# Fitting a minibinder to a bacterial TPM domain

The surface covered here belongs to a bacterial TPM domain-containing protein. It consists of a largely nonpolar helix face, flanked by loops and a short strand. An 86-residue minibinder meets it with helix 1, helix 3 and an arginine-rich N-terminal loop.

Target: MRWYKNIYLGDNARKKKSAIIAKAEAHRFQHDIYFIVLSSTEGNLLEMMSAVQLLQPHYRQPYVWEKLFVVGIAKGYDEAVMTMAAVITDTYNATGAFDVAEYLGIRVDA

Starting binder: MRRRRRRGFEMTVREAEEFMARLREFVLERYPGDREGLRELERLYRRFRRAVDRVPDRDDYIDAEIFRLYLAIFQLLFRLQEERRR

Predicted complex (target, then binder):
Amino acid sequence: MRWYKNIYLGDNARKKKSAIIAKAEAHRFQHDIYFIVLSSTEGNLLEMMSAVQLLQPHYRQPYVWEKLFVVGIAKGYDEAVMTMAAVITDTYNATGAFDVAEYLGIRVDA
Amino acid sequence: MRRRRRRGFEMTVREAEEFMARLREFVLERYPGDREGLRELERLYRRFRRAVDRVPDRDDYIDAEIFRLYLAIFQLLFRLQEERRR
Repeated sequence: MRWYKNIYLGDNARKKKSAIIAKAEAHRFQHDIYFIVLSSTEGNLLEMMSAVQLLQPHYRQPYVWEKLFVVGIAKGYDEAVMTMAAVITDTYNATGAFDVAEYLGIRVDA
Repeated sequence: MRRRRRRGFEMTVREAEEFMARLREFVLERYPGDREGLRELERLYRRFRRAVDRVPDRDDYIDAEIFRLYLAIFQLLFRLQEERRR
């Protein structure tokens, strides 16, 4: 699991950023925490994944875990939607397009 | 390195109008087979357009009605993405 250096933080997640990241890396239970990740599905932009969902054995496998690139953290579903919308809106305002990875400097400059 | 801490979508009506028109085009292009979803998109977009048309100064920040419609369209987008994924 990789974390964007300028990660988007919902208001309710902001104070708990370090604890949320540490618990995720330790595969610990976290109530009502959502991660905004770059999508691997063609045509999609971002995906919302709950901390509970990431506890499933499938996501513990290295080849799955290593592909997860987190660009946002939110506490609560409504905050997660707003966080995803903010990433996409910023991408469009900066570039005139919807290529989130390019705007954030992920894989485009490599 | 720049930090991105924007929230509450502090954008002008002009910016929202341009963005939502482009987002609508993107959704129509990427999800053409979801007729029910596209019907809902067009319904929400018409309400968005009507709310924008009522604002006399497009350099004002978006109001609560425009913001709610903006979020509703994103919720629809994420539902469409989820259905395409599975």

Every structure here is predicted, and every verdict on binding is computed from those structures rather than measured. Mutations always refer to the binder. Each variant is made from the template, the best design so far, and compared with it.

## The N-terminal loop and the target's helix face

Problem: What does R3L+F9V do in the N-terminal loop?

Solution: Predicted affinity is about the same, so the template stays. Binder position 3 has no steady contact either way. Val9 gives up the packing of Phe9 on target Ala85 and Ala86, which suggests that this contact contributes little.

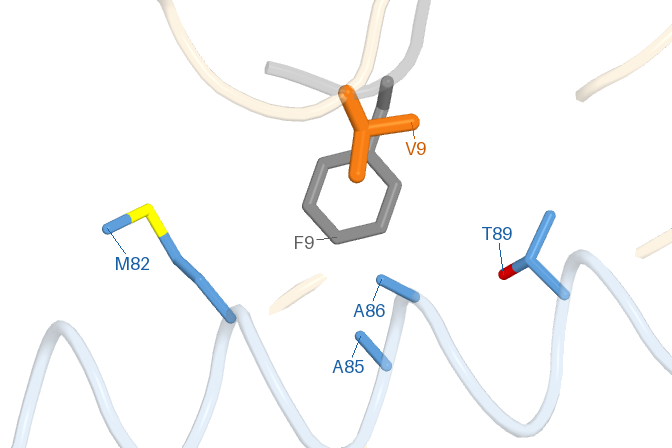
F9V near target Met82, Ala85, Ala86 and Thr89, with the old side chain gray, the new one orange and target residues blue. In every panel, a dashed line is a polar contact in that particular model; the discussion ignores those that don't recur across predictions.

Problem: How does F74Y, a single added hydroxyl on helix 3, fare?

Solution: It scores far below the template in the prediction, with no reliable pose. Binder Phe74 packs on target Ala85 and Ile88. Neither side chain can hydrogen-bond, so the hydroxyl probably lacks either room or a partner.

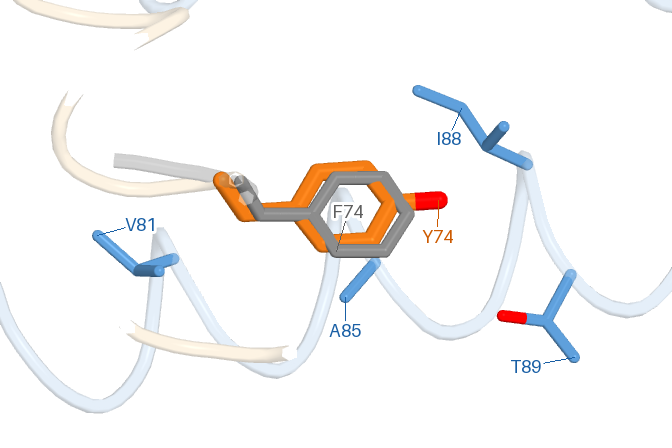
F74Y beside target Val81, Ala85, Ile88 and Thr89.

Problem: What follows from R3Q+R7K+F9A+Q81R?

Solution: Predicted affinity is lower. Binder Arg7 had a salt bridge to target Asp11, and binder Gln81 had hydrogen bonds to target Asn44 and Leu45. None of the new residues holds a steady contact, and binder Arg30 loses its bond to target Gly43. Any of these losses could contribute.

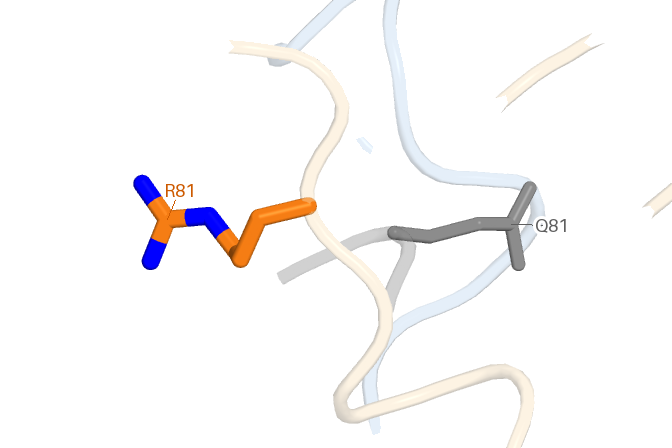
Q81R, with the old binder laid onto the new pose and no target residue close enough to draw.

Problem: Where does R2T+E18D+F74V+F78V leave the design?

Solution: It comes out level in the prediction and is not kept. Binder Asp18 preserves the hydrogen bond to target Tyr92. Val74 trades target Ile88 for Val81 and Met84 while keeping Ala85, and Val78 touches target Met48 as well as Met84. Smaller nonpolar side chains seem able to cover this patch.

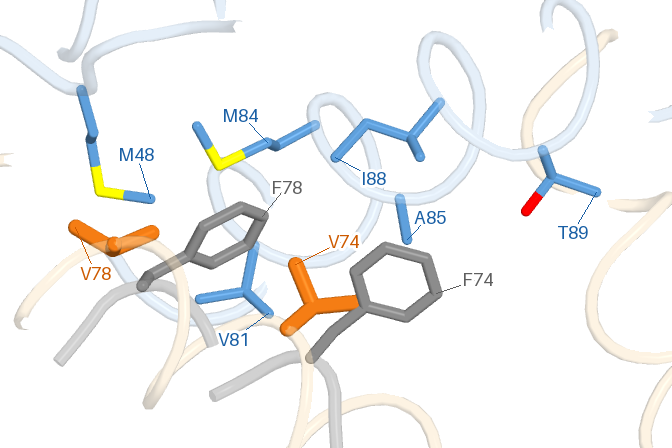
F74V+F78V among target Met48, Val81, Met84, Ala85 and Ile88.

## Around target Thr89, Tyr92 and Phe98

Problem: What happens with F9I+L23N+Y70K+L71V?

Solution: The set is predicted to destabilize the complex severely, leaving no dependable pose. In the template, binder Leu23 packs on target Phe98, Tyr70 hydrogen-bonds to target Thr89, and Leu71 rests on target Met82. A polar asparagine against an aromatic ring is a plausible cost, as is losing the tyrosine, but neither is tested alone.

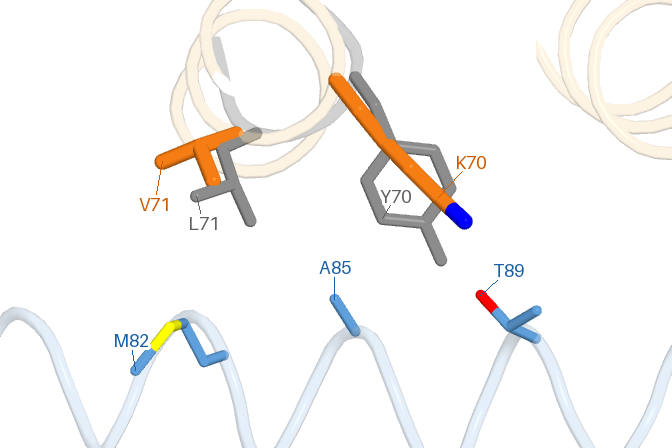
Y70K+L71V near target Met82, Ala85 and Thr89, with the variant laid onto the template's pose.

Problem: How does the complex respond to R2Y+R3K+R22W+R30A?

Solution: Predicted affinity is much lower, and the binder's placement becomes uncertain. Binder Arg22 lay against target Tyr92 and Phe98, where a rigid tryptophan may fit less well than a flexible chain. Ala30 also cannot supply the side-chain hydrogen bond that Arg30 made to the target's Gly43 backbone.

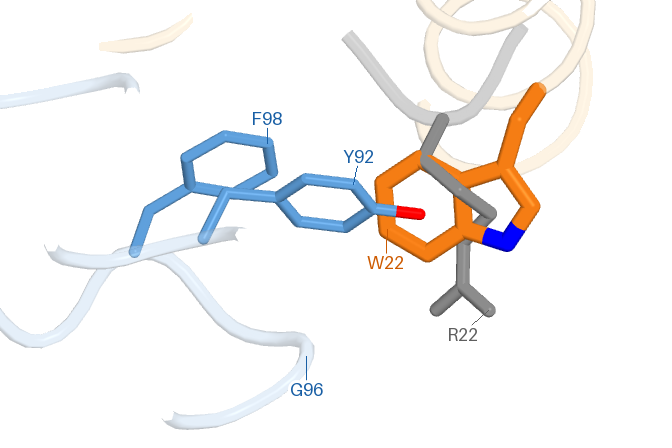
R22W beside target Tyr92, Gly96 and Phe98.

Problem: What is the effect of R4E+E18D+F26W+Q81S?

Solution: Expected affinity hardly moves, and the template stays. Binder Trp26 covers target Leu45 and Phe98 as phenylalanine did, and Ser81 keeps the backbone hydrogen bond to target Asn44. Asp18 now only grazes target Tyr92, and binder Arg30 lets go of target Gly43. Gains and losses could be cancelling.

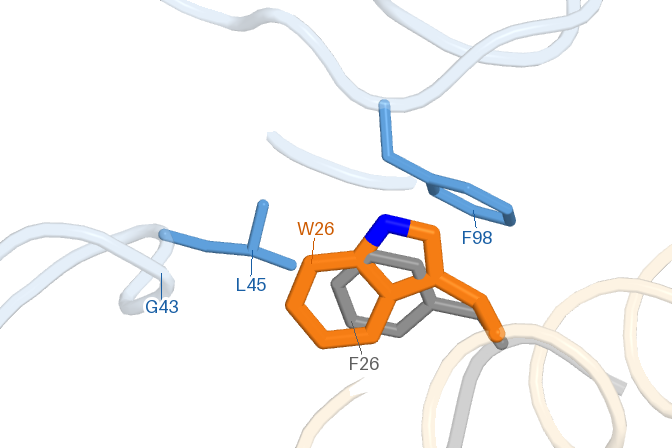
F26W next to target Gly43, Leu45 and Phe98.

Problem: What does R4K+R22Y+F74Y+Q75F bring?

Solution: It falls far behind in the prediction, without a convincing pose. The mutations replace binder Arg22, which lay on target Tyr92 and Phe98, and Gln75, which lay on target Val81. However, F74Y alone gives a similar outcome, so little can be concluded about its companions.

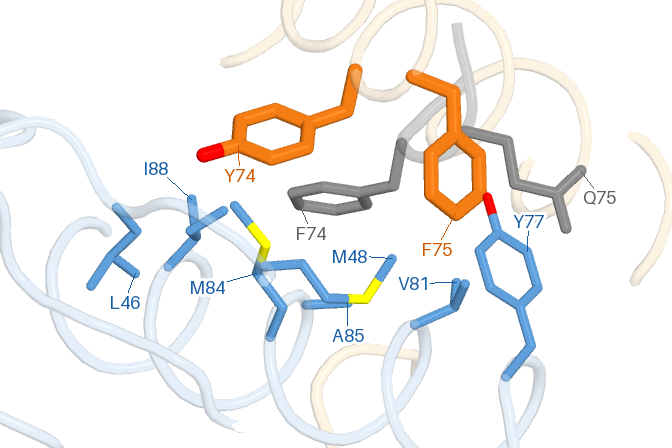
F74Y+Q75F near target Val81, Met84, Ala85 and Ile88.

Problem: What comes of E18F+F26M, both on helix 1?

Solution: The pair is expected to reduce affinity sharply, and no clear pose emerges. Phenylalanine cannot make the hydrogen bond from binder Glu18 to target Tyr92, while methionine replaces the ring on target Leu45 and Phe98. Since Asp18 barely reaches Tyr92 in an earlier, neutral variant, the lost bond alone may not explain this.

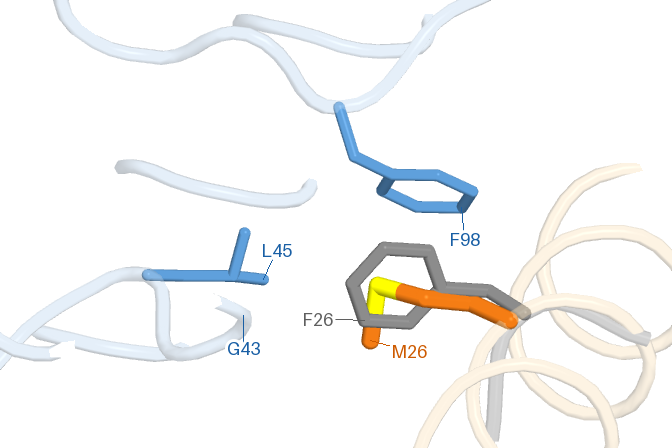
F26M near target Gly43, Leu45 and Phe98, with the variant laid onto the template's pose.

## Along the binder's helix 3

Problem: What does L71Y do by itself?

Solution: Predicted affinity is essentially unchanged, so it is not kept. Binder Leu71 touches only target Met82, whereas tyrosine also packs on target Asp78 and Val81 and hydrogen-bonds to that aspartate. Extra contacts need not pay, perhaps because the new bond merely replaces bonds to water.

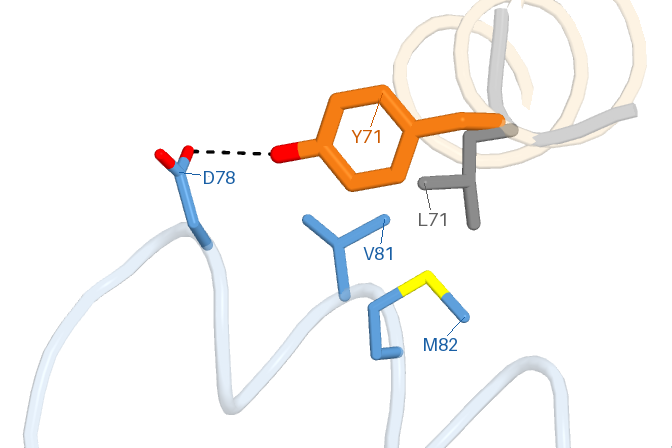
L71Y beside target Asp78, Val81 and Met82.

Problem: What does Q81S do by itself?

Solution: Predicted affinity is higher, and this variant becomes the template. Binder Ser81 retains the backbone hydrogen bond and packing with target Asn44, but drops glutamine's bond to the target's Leu45 backbone. The contacts do not explain the gain, though a small neutral side chain may sit more easily against this loop.

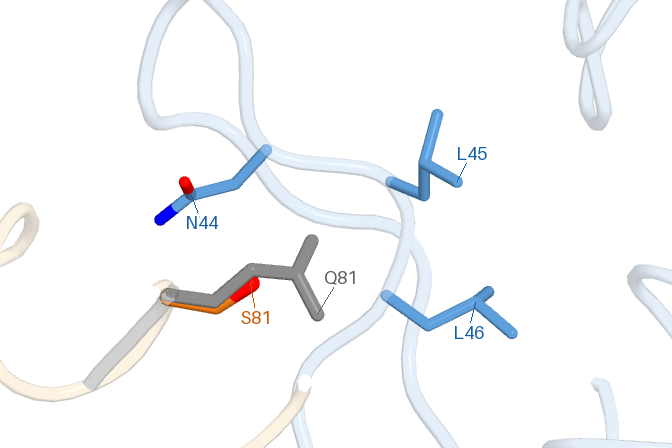
Q81S next to target Asn44, Leu45 and Leu46.

Problem: How does F26Y+F67Y+F78Y+R85Q compare?

Solution: It scores well below the new template in the prediction, and the pose shifts. Binder Gln85 reduces a salt bridge with target Glu47 to a hydrogen bond, and Tyr78 leaves target Met84 for target Tyr77. Binder Tyr26 gains a bond to the target's Gly43 backbone, but bonds from binder Glu18 to target Tyr92 and binder Tyr31 to target Asn44 vanish. The shift seems to cost more than it brings.

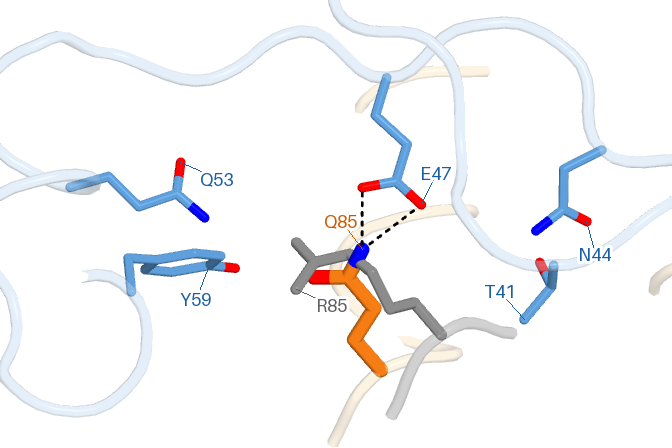
R85Q with target Thr41, Asn44, Glu47, Gln53 and Tyr59.

Problem: What results from R7F+L23F+L77Y+F78V?

Solution: This set is predicted to stabilize the complex greatly, and all four mutations carry forward. Binder Phe7 spreads over target Ala85, Ala86 and Thr89, where arginine touched only Ala86 in the template. Phe23 adds target Ile88 to its Phe98 contact.

Binder Leu77 scarcely reached the target, but its tyrosine replacement packs on target Leu45 and Met84 and hydrogen-bonds to the Leu45 backbone. Val78 keeps target Met48 and Met84. Fuller coverage of nonpolar surface probably helps, although no single mutation can take the credit.

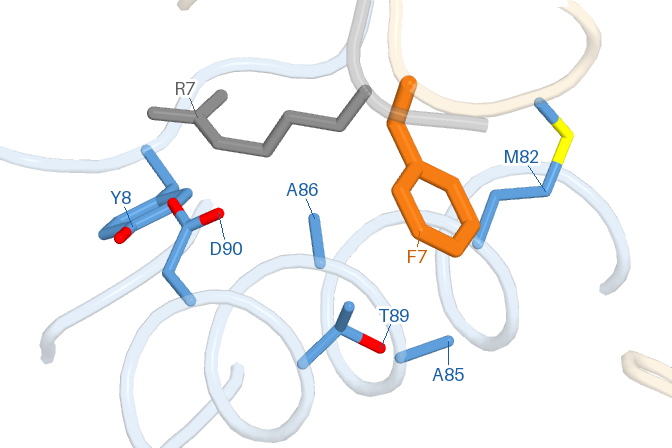
R7F near target Met82, Ala85, Ala86 and Thr89.

## The nonpolar patch and the loop at target Asn44

Problem: What happens when R22W+F23Y+F74L+R84Q is applied?

Solution: Predicted affinity drops steeply, and no trustworthy pose remains. Binder Tyr23 brings a hydroxyl to where phenylalanine met target Ile88 and Phe98, possibly burying it unpaired. The set also replaces binder Phe74 on target Ala85 and Ile88, and Arg84, which bonded to the target's Glu42 backbone. Every aromatic at binder position 22 accompanies a large predicted loss, though always alongside other mutations.

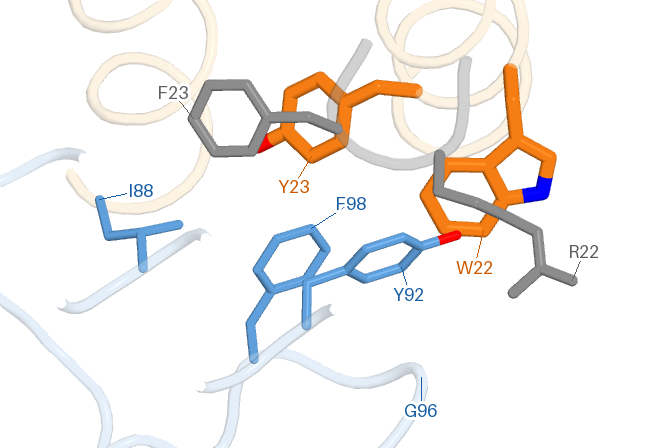
R22W+F23Y by target Ile88, Tyr92, Gly96 and Phe98.

Problem: What does F7L+F26T do to the design?

Solution: It comes out ahead in the prediction and becomes the template. Binder Leu7 keeps target Ala86 and exchanges Ala85 and Thr89 for Met82. Thr26 still touches target Leu45 and Phe98. Binder Arg30, Tyr70 and Arg85 gain packing on target Leu45, Ala85 and Met49, respectively, while Ser81 loses its packing on target Asn44. The smaller side chains may let their neighbors settle closer.

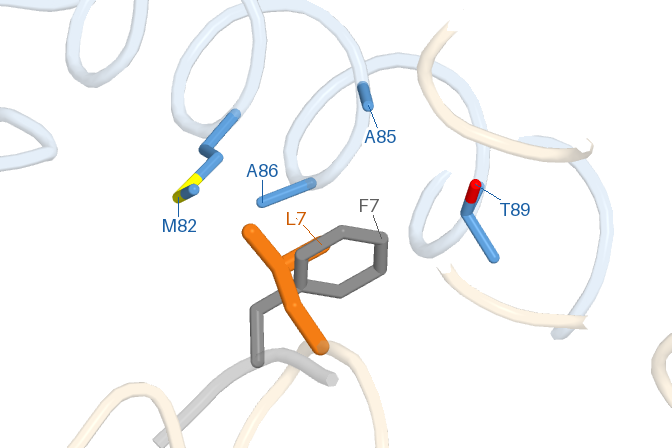
F7L beside target Met82, Ala85, Ala86 and Thr89.

Problem: How does R4L+R6K+R30Q+Y70R turn out?

Solution: It is expected to reduce affinity substantially. Binder Gln30 preserves arginine's contacts with target Gly43 and Leu45, so the cause probably lies elsewhere. Leu4 forfeits the salt bridge that Arg4 makes to target Asp11 in this template. Arg70 only brushes target Thr89, losing tyrosine's hydrogen bonds to that residue and to the target's Ala85 backbone.

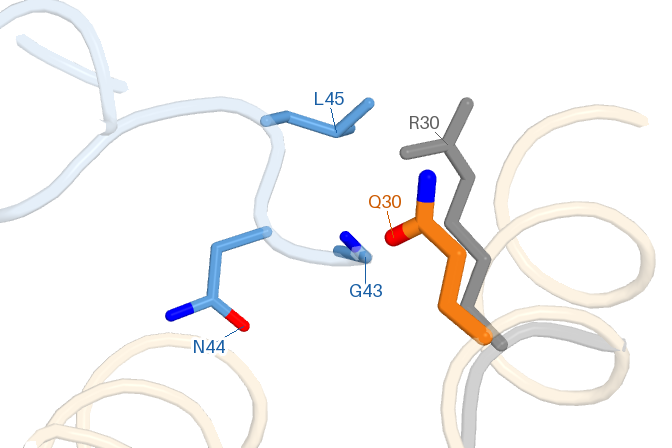
R30Q next to target Gly43, Asn44 and Leu45.

Problem: What is the outcome of R6Y+F23L+V78W+R85Y?

Solution: The prediction puts it far below the template and finds no settled pose. Leucine shrinks the binder side chain that spanned target Leu45, Ile88 and Phe98. Tryptophan may crowd target Met48 and Met84, where valine fitted, and binder Tyr85 cannot form a salt bridge with target Glu47. Their separate costs are unknown.

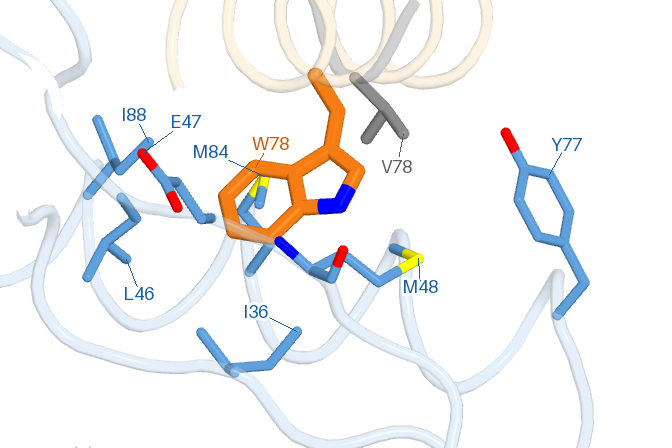
V78W near target Leu46, Met48, Met84 and Ile88, with the variant laid onto the template's pose.

Problem: What does S81D do on its own?

Solution: It is predicted to destabilize the complex strongly. Binder Asp81 loses the backbone hydrogen bond to target Asn44 and places a negative charge near target Glu47. Nearby, binder Arg84 loses its hold on target Thr41 and Glu42. Charge repulsion is the likely cause.

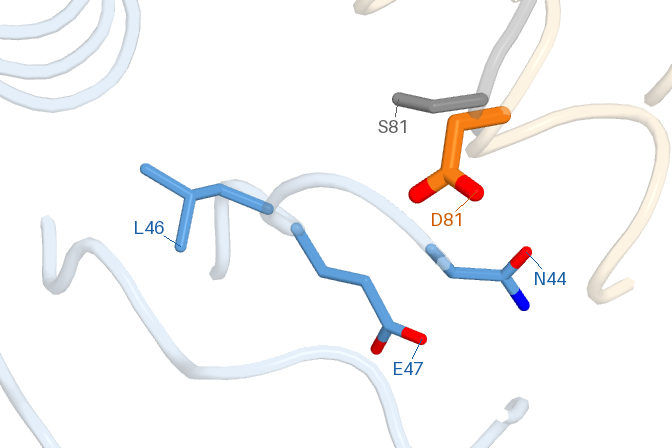
S81D beside target Asn44, Leu46 and Glu47.

## What this target wants

The best design carries R7L+L23F+F26T+L77Y+F78V+Q81S. Its predicted affinity is much higher than the starting binder's, and its interface is modelled with confidence.

Final binder: MRRRRRLGFEMTVREAEEFMARFRETVLERYPGDREGLRELERLYRRFRRAVDRVPDRDDYIDAEIFRLYLAIFQLYVRLSEERRR

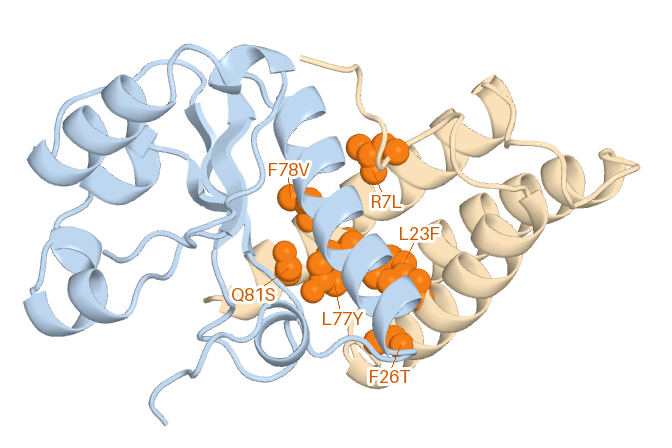
The whole final complex, with the target pale blue, the binder pale orange and side chains that differ from the start as orange spheres.

The predictions favor nonpolar cover for target Leu45, Met84, Ala85, Ile88 and Phe98. The binder supplies it through Phe19, Phe23, Phe74, a compact Val78, and Tyr77, whose hydroxyl can pair with the target backbone. Leucine at binder position 7 and threonine at 26 are favored together over two phenylalanines.

Around this core, the favored designs keep polar partners: binder Tyr70 with target Thr89, Glu18 with target Tyr92, Arg85 with target Glu47, and Arg30 and Arg84 with the target's loop backbone. Binder Arg22 stays against target Tyr92 and Phe98. Position 81 does best with a small, neutral serine.

The predictions argue most clearly against tyrosine at binder position 74 and aspartate at 81, each tested alone. With less certainty, because the mutations come in groups, they also disfavor aromatics at 22, polar groups at 23, basic residues at 70, tyrosine or tryptophan at 78, and removing the positive charge at 85.